# Minibinder interface with a DUF4442 domain-containing protein from Alphaproteobacteria

Target sequence: MVYDMIRQQMVGSLPFVRHCGIDLVSIGDGTAEARVTDRAEVKNHIGTPHAGVIFTLAETASGGAMAGAMAPVLASIRPVAAQATIQYLTVAKGDLRAVARTGRSGADLRAELESSGKVRFPVEVEILDGADQAVSKMVVEWYVSPKRS

Starting binder sequence: GNYVLYDLDEVRALAAQAPLSPAARSAVSTKLLQLLFGIQQQINGVAASDMSEEEKKEAEKALNANFEAILGLFNANVKNLFGYDEDEEDEYQ

The predicted pose of the binder on its target:
Amino acid sequence: MVYDMIRQQMVGSLPFVRHCGIDLVSIGDGTAEARVTDRAEVKNHIGTPHAGVIFTLAETASGGAMAGAMAPVLASIRPVAAQATIQYLTVAKGDLRAVARTGRSGADLRAELESSGKVRFPVEVEILDGADQAVSKMVVEWYVSPKRS
Amino acid sequence: GNYVLYDLDEVRALAAQAPLSPAARSAVSTKLLQLLFGIQQQINGVAASDMSEEEKKEAEKALNANFEAILGLFNANVKNLFGYDEDEEDEYQ
Repeated sequence: MVYDMIRQQMVGSLPFVRHCGIDLVSIGDGTAEARVTDRAEVKNHIGTPHAGVIFTLAETASGGAMAGAMAPVLASIRPVAAQATIQYLTVAKGDLRAVARTGRSGADLRAELESSGKVRFPVEVEILDGADQAVSKMVVEWYVSPKRS
Repeated sequence: GNYVLYDLDEVRALAAQAPLSPAARSAVSTKLLQLLFGIQQQINGVAASDMSEEEKKEAEKALNANFEAILGLFNANVKNLFGYDEDEEDEYQ
């Protein structure tokens, strides 16, 4: 219920992600999945997805996982993707999905945010093809602090 | 029972404060989100409880109705969760 509302609002705020044909399919407590359908607009002339679209797909999923972990306090925080590192492991083909996880629970992360006034944490993302083979991996370091006011 | 429904007149009064300032909007949005999560936790607790199936159905119906009403207030009175609020940017000095 609440996670689906958050998912819909996140999608609504990301016109570039929608332009790429990326769908944020689900958000949970520190988890998210995004998908991109094989389309001419997102691939090179030999039929493989552009590396930048793979990056965007994974970054979108990482933002979903962060938002899910922070869900009860989303209206009061300013999250920043401070760093992203991607490994392109094999040639990607067809439809892709990115699965993101914070590792630590949202409750643990929110407790640190409250006690320390900030929290910095990695979100790990696997990018999988139609055979569930990992074609890329990404880690995004998120930095979360209270909104300034 | 073993669940609590939030008083919608009180929640409506709270939500009406959101347009007053960016700070009020942030505080109202955060409180409404916490109420929504509180209701979701109660739904989960009802499902896992020793209540009869009829009691569970009654409780879930009441809790879902409470959730939907508060969600409507949240959507009507607060800005998008993921956009930068331009009013907040104007406070930067």

The site on the target combines a largely hydrophobic N-terminal stretch (Met1 to Ser13, mostly helix), a helix end and loop (Ala67 to Ser76), and a basic patch (Arg78, Lys147 and Arg148). The binder faces it with helix 2, helix 3 and a C-terminal loop. All structures and binding changes here come from a computational model, and none is measured.

Each variant is compared with the working design, the best one so far. Residues belong to the binder unless marked as the target's.

## Helix 2 and the edges of the site

Gln40 to Tyr with Glu91 to Trp is predicted to impair binding. Gln40, on helix 2, only grazes target Met1 and Val2, and Glu91, in the loop, has no stable partner. The variant cannot be placed reliably on the target, so the cause is unclear, and both edits are dropped.

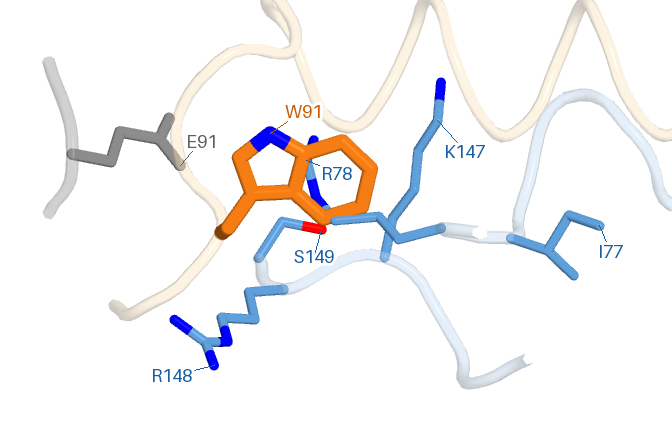
Glu91 to Trp is overlaid on the earlier pose, with the old side chain gray, the new one orange, and target residues including Arg78, Lys147 and Arg148 blue. Throughout, dashed lines are the polar contacts of just the one model drawn; the text follows the consensus of the predictions, so the two can differ.

Ser26 to Ile is expected to enhance affinity and enters the working design. The helix 2 serine hydrogen-bonds to the backbone of target Ala75, whereas isoleucine rests against target Ser76 and Lys147. Leu33 also gains contact with target Pro72 and Leu74. The added packing apparently outweighs the lost bond.

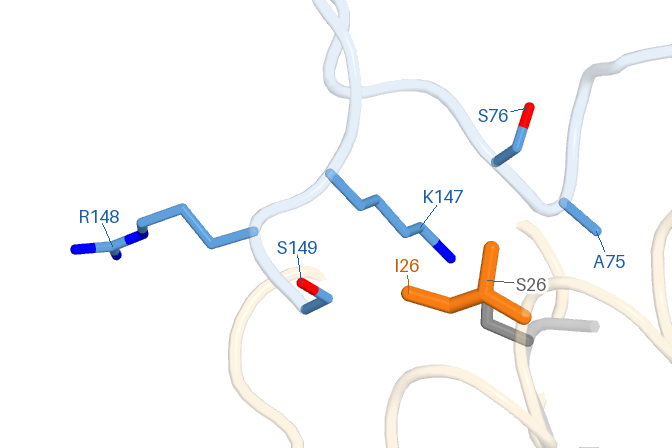
Ser26 to Ile is shown with target Ala75, Ser76 and Lys147.

## Helix 3, the loop and the target's first helix

Phe67 to His is predicted to destabilize the complex severely, so Phe67 stays. From helix 3, its ring covers target Met1 and Val2, while the histidine variant has no dependable pose. A smaller, more polar ring probably suits these nonpolar side chains poorly.

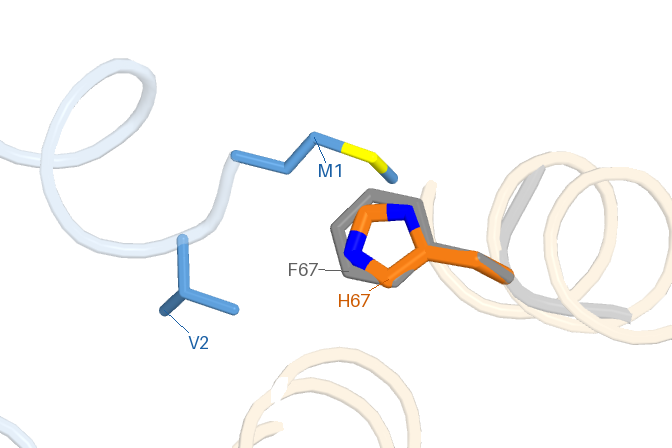
Phe67 to His is overlaid on the earlier pose beside target Met1 and Val2.

Leu71 to Glu with Leu81 to Arg is far inferior by the score and is discarded. Leu71, on helix 3, brushes target Met5. Leu81, in the loop, lies against target Gln9, Leu74 and Ala75, and its backbone hydrogen-bonds to that glutamine. The variant's placement is uncertain, but putting charges on this mostly nonpolar surface is a plausible cost.

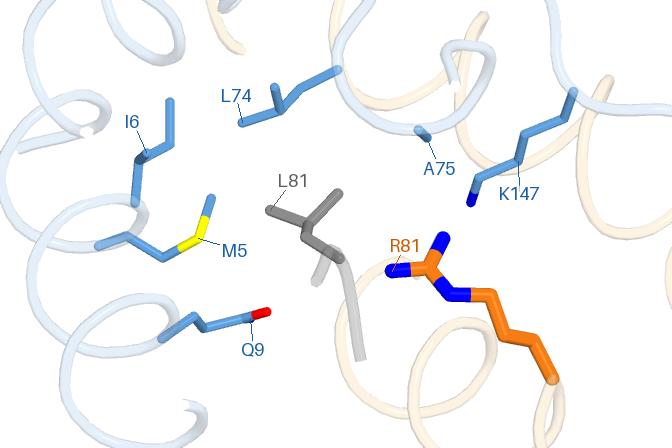
Leu81 to Arg is overlaid on the earlier pose near target Gln9, Leu74 and Ala75.

## Along the face of helix 2

Ala23 to Phe with Gln34 to His is expected to reduce affinity sharply, and neither edit is kept. Ala23 just reaches target Ser149, and Gln34 sits against target Pro72. Either new ring might crowd the interface, but there is no trustworthy pose to show it.

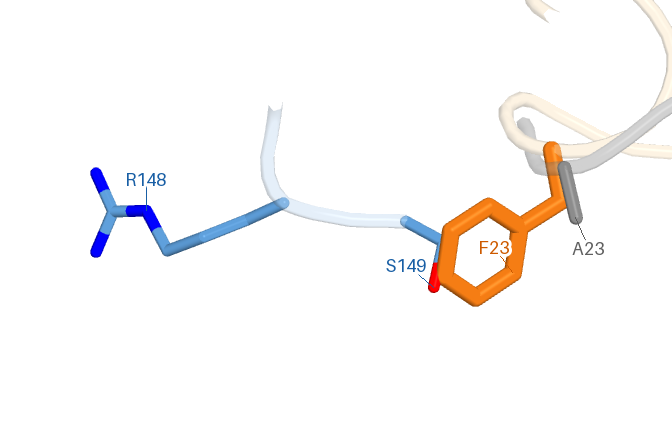
Ala23 to Phe is overlaid on the earlier pose near target Arg148 and Ser149.

Gln40 to Glu is predicted to stabilize the complex and is carried forward. In the working design, glutamine hydrogen-bonds to the backbone of target Met1. Glutamate bonds to the backbones of both target Met1 and Val2 and packs against the methionine, as Ile43 now does too. A carboxylate likely suits the exposed backbone donors at the start of the target chain.

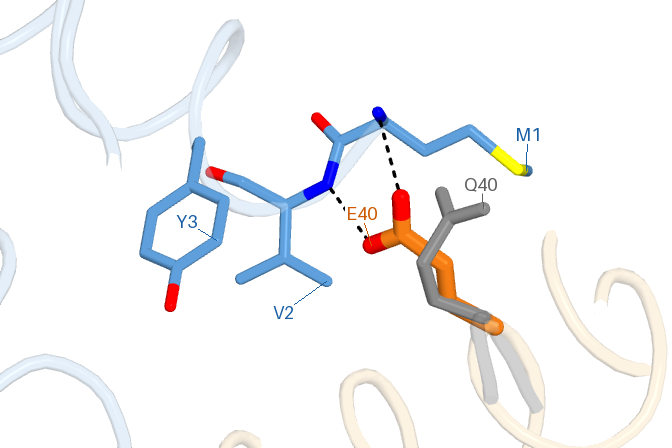
Gln40 to Glu is shown with target Met1, Val2 and Tyr3.

By the score, Ser29 to Leu with Gln41 to Asp is superior, and both edits are retained. Leucine turns serine's marginal contact with target Ala75 into nonpolar packing. Position 41 has no lasting target contact before or after, which points to Leu29, although no variant separates the two.

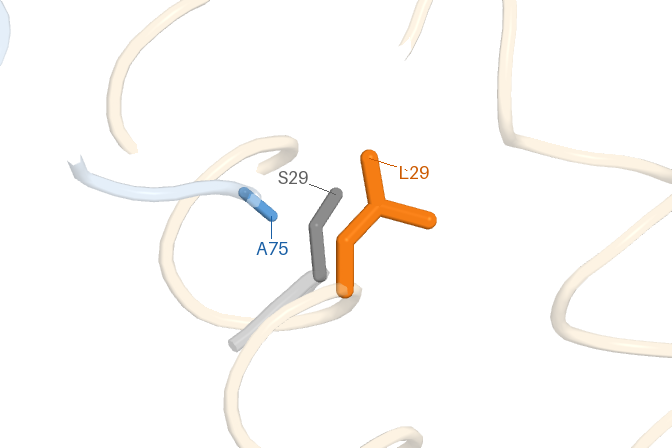
Ser29 to Leu is shown with target Ala75.

## Around target Leu74 and Ala75

On its own, Leu81 to Arg is predicted to impair binding, so the leucine remains. Arginine gives up target Gln9, Leu74 and Ala75 for target Ser13, and neighboring Phe82 loses target Met10 and Ala67. The long, charged side chain seems to unseat this hydrophobic part of the loop.

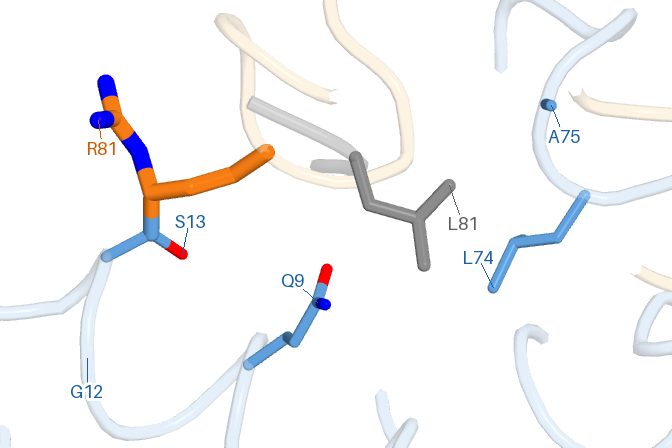
Leu81 to Arg is shown with target Gln9, Ser13, Leu74 and Ala75.

Leu29 to Phe with Leu33 to Met, both on helix 2, is expected to reduce affinity greatly and is rejected. Position 29 still meets target Ala75. Leu33 only skims the target, whereas methionine presses against target Val2, Met5, Ile6 and Pro72. However, the binder shifts and Leu81 loses target Leu74, suggesting that extra bulk or reach disturbs the wider fit.

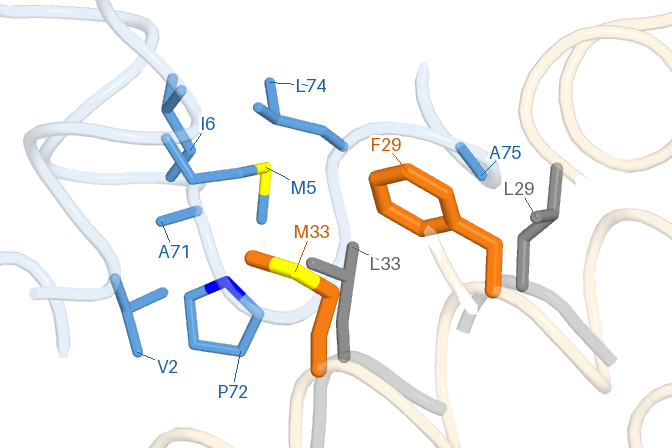
Leu33 to Met and Leu29 to Phe are shown with target Val2, Met5, Ile6, Pro72 and Ala75.

Ala23 to Leu with Leu33 to Lys is predicted to destabilize the complex strongly, leaving the working design unchanged. Ala23 lies at the rim by target Ser149, while Leu33 is loosely surrounded by nonpolar target residues, including Val2, Met5, Pro72 and Leu74. No reliable pose emerges. Burying a charge there is a likely penalty, though both variants that enlarge Ala23 fare badly.

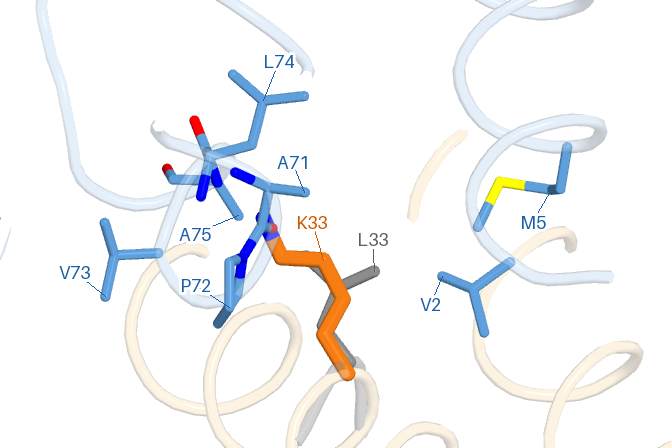
Leu33 to Lys is overlaid on the earlier pose among target Val2, Met5, Pro72 and Leu74.

## The two ends of the target chain

Ile26 to Arg with Asn64 to Met is predicted to improve binding, and both join the working design. Arginine keeps the packing against target Lys147 and hydrogen-bonds to the backbone of target Arg148, so reach may matter more here than the nearby positive charge. On helix 3, Asn64 grazes target Met1, while Met64 finds no steady partner in this variant. Thr30 gains a hydrogen bond to target Ser76 and Phe37 reaches target Ile6, though Ile43 loses target Met1. Neither edit is tested alone.

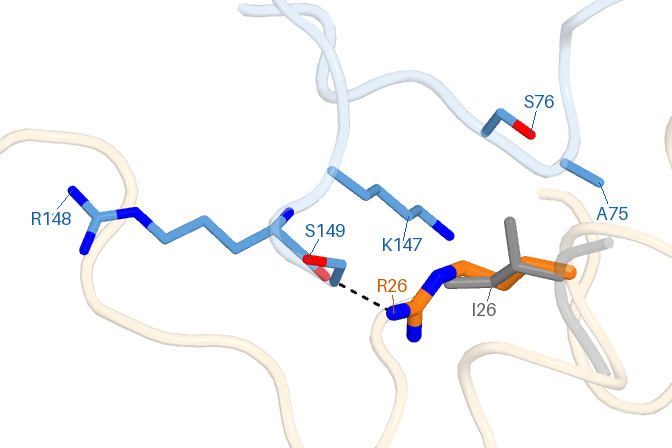
Ile26 to Arg is shown with target Ser76, Lys147 and Arg148.

Phe37 to Val with Phe82 to Leu is much inferior by the score, so both rings stay. Phe37, on helix 2, spans target Val2, Tyr3, Ile6, Ala71 and Pro72, of which valine holds only Val2 and Pro72. Leu82 keeps target Met10, Ala67 and Leu74 but loses target Ile6 and Gln9. The smaller side chains probably underfill the hydrophobic surface.

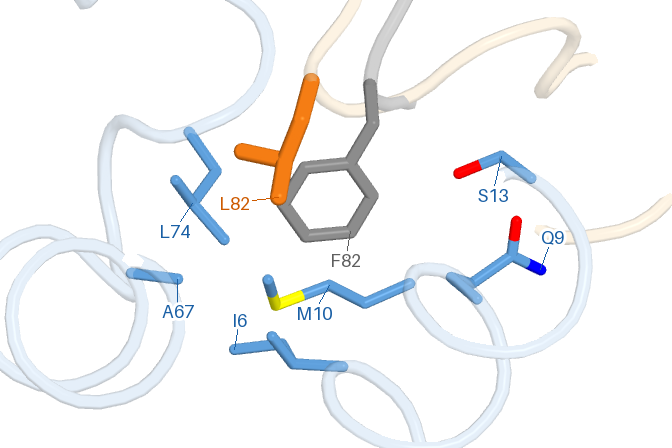
Phe82 to Leu is shown with target Ile6, Gln9, Met10, Ala67 and Leu74.

Glu40 to Phe is expected to reduce affinity substantially and is set aside. The ring still lies against target Met1, but the hydrogen bond to the backbone of target Val2 disappears, as does the one from Thr30 to target Ser76. Packing alone appears unable to replace a good acceptor here.

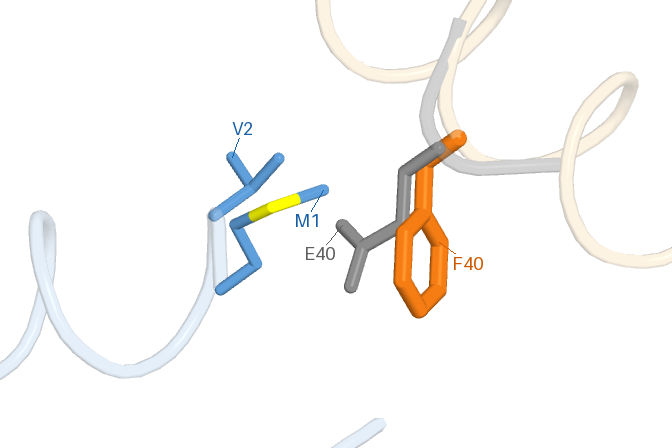
Glu40 to Phe is shown with target Met1 and Val2.

Together, Leu71 to Lys and Phe74 to Trp are predicted to stabilize the complex, and both are adopted. On helix 3, lysine packs against target Met5, which leucine only brushes, and tryptophan maintains the aromatic contact with it. Leu36 and Phe67 also close on that methionine, and Val78 meets target Gln9. The longer chain and broader ring may enclose the methionine better, but their separate shares are unknown.

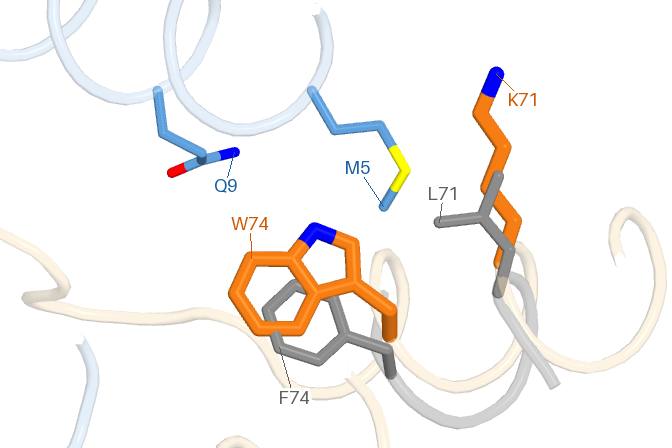
Phe74 to Trp and Leu71 to Lys are shown with target Met5.

## The binder's C-terminal loop and neighboring helices

Lys71 to Ser with Gly83 to Asp is inferior by the score and is not kept. Serine still contacts target Met5, but Asp83 lacks the backbone hydrogen bond that glycine makes to target Lys147. Asp87 and Glu91 also lose their hydrogen bond and salt bridge to target Arg148. Glycine may permit a loop shape that aspartate disfavors, though the edit at 71 could contribute.

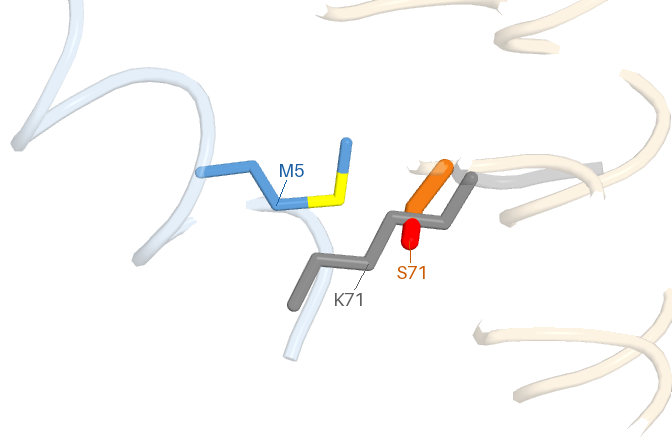
Lys71 to Ser is shown with target Met5.

Leu29 to Tyr with Glu88 to Lys is predicted to impair binding severely, and both are dropped. Tyrosine still rests on target Ala75, but Lys88 forfeits the salt bridge to target Lys147. Gly83 loses that lysine too, Glu91 its bridge to target Arg148, and Val78 its contact with target Gln9. Repulsion from the basic patch is a likely cause, although a ring at 29 may also fit poorly.

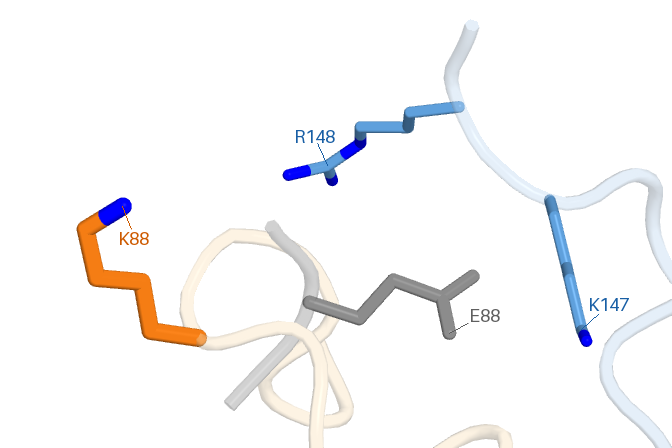
Glu88 to Lys is shown with target Lys147 and Arg148.

Phe37 to Tyr with Phe82 to Ile is expected to reduce affinity greatly, so the working design stands. Tyrosine, like valine, retains only target Val2 and Pro72. Isoleucine keeps target Met10 and Leu74 but trades target Gln9 and Ala67 for target Met66, and Glu40 loses its bond to target Val2. The added hydroxyl, the branched side chain or both may fit less closely than phenylalanine.

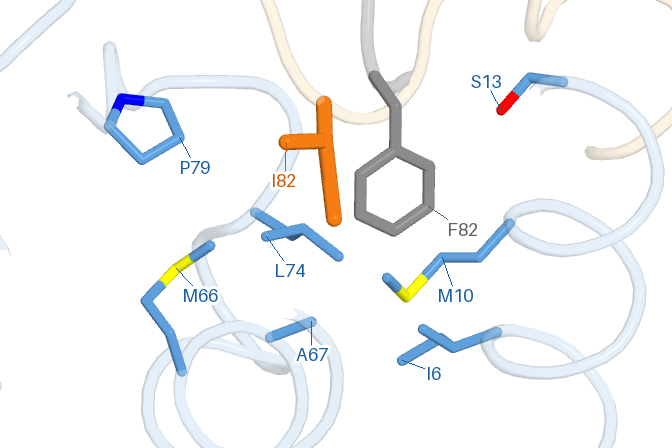
Phe82 to Ile is shown with target Met10, Met66, Ala67 and Leu74.

## The whole interface

The best design overall is far superior to the start by the score, and its interface is predicted with confidence. It carries Arg26, Leu29, Glu40, Asp41, Met64, Lys71 and Trp74.

Final binder sequence: GNYVLYDLDEVRALAAQAPLSPAARRAVLTKLLQLLFGIEDQINGVAASDMSEEEKKEAEKALMANFEAIKGLWNANVKNLFGYDEDEEDEYQ

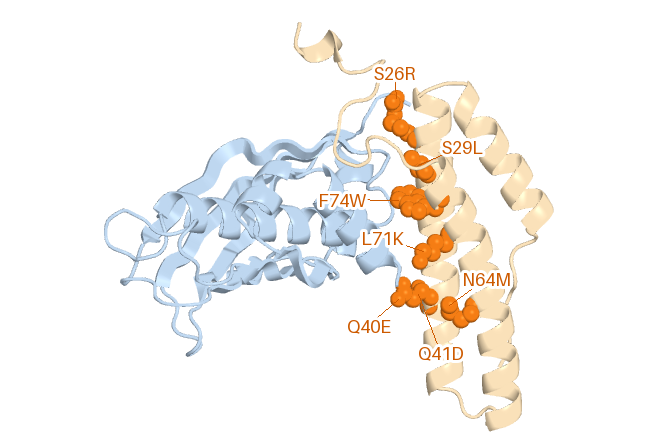
The final complex is shown with the target pale blue, the binder pale orange, and side chains that differ from the start as orange spheres.

The predictions favor a hydrophobic center, with Phe37, Leu81 and Phe82 bridging the target's first helix and its Ala67 to Ala75 stretch, and Phe67 covering target Met1 and Val2. Paired edits support leucine at 29 against target Ala75, and Lys71 with Trp74 around target Met5.

At the edges, they favor a carboxylate at 40 for the target's N-terminal backbone and a long side chain at 26 that reaches target Lys147 and Arg148. They also favor keeping Gly83 and the acidic loop, where Asp87, Glu88 and Glu91 meet the basic patch.

Single edits argue against histidine at 67, arginine at 81 and phenylalanine at 40. Less decisively, paired edits argue against replacing Phe37 or Phe82, or placing rings at 29, methionine or lysine at 33, bulk at 23 or a positive charge at 88.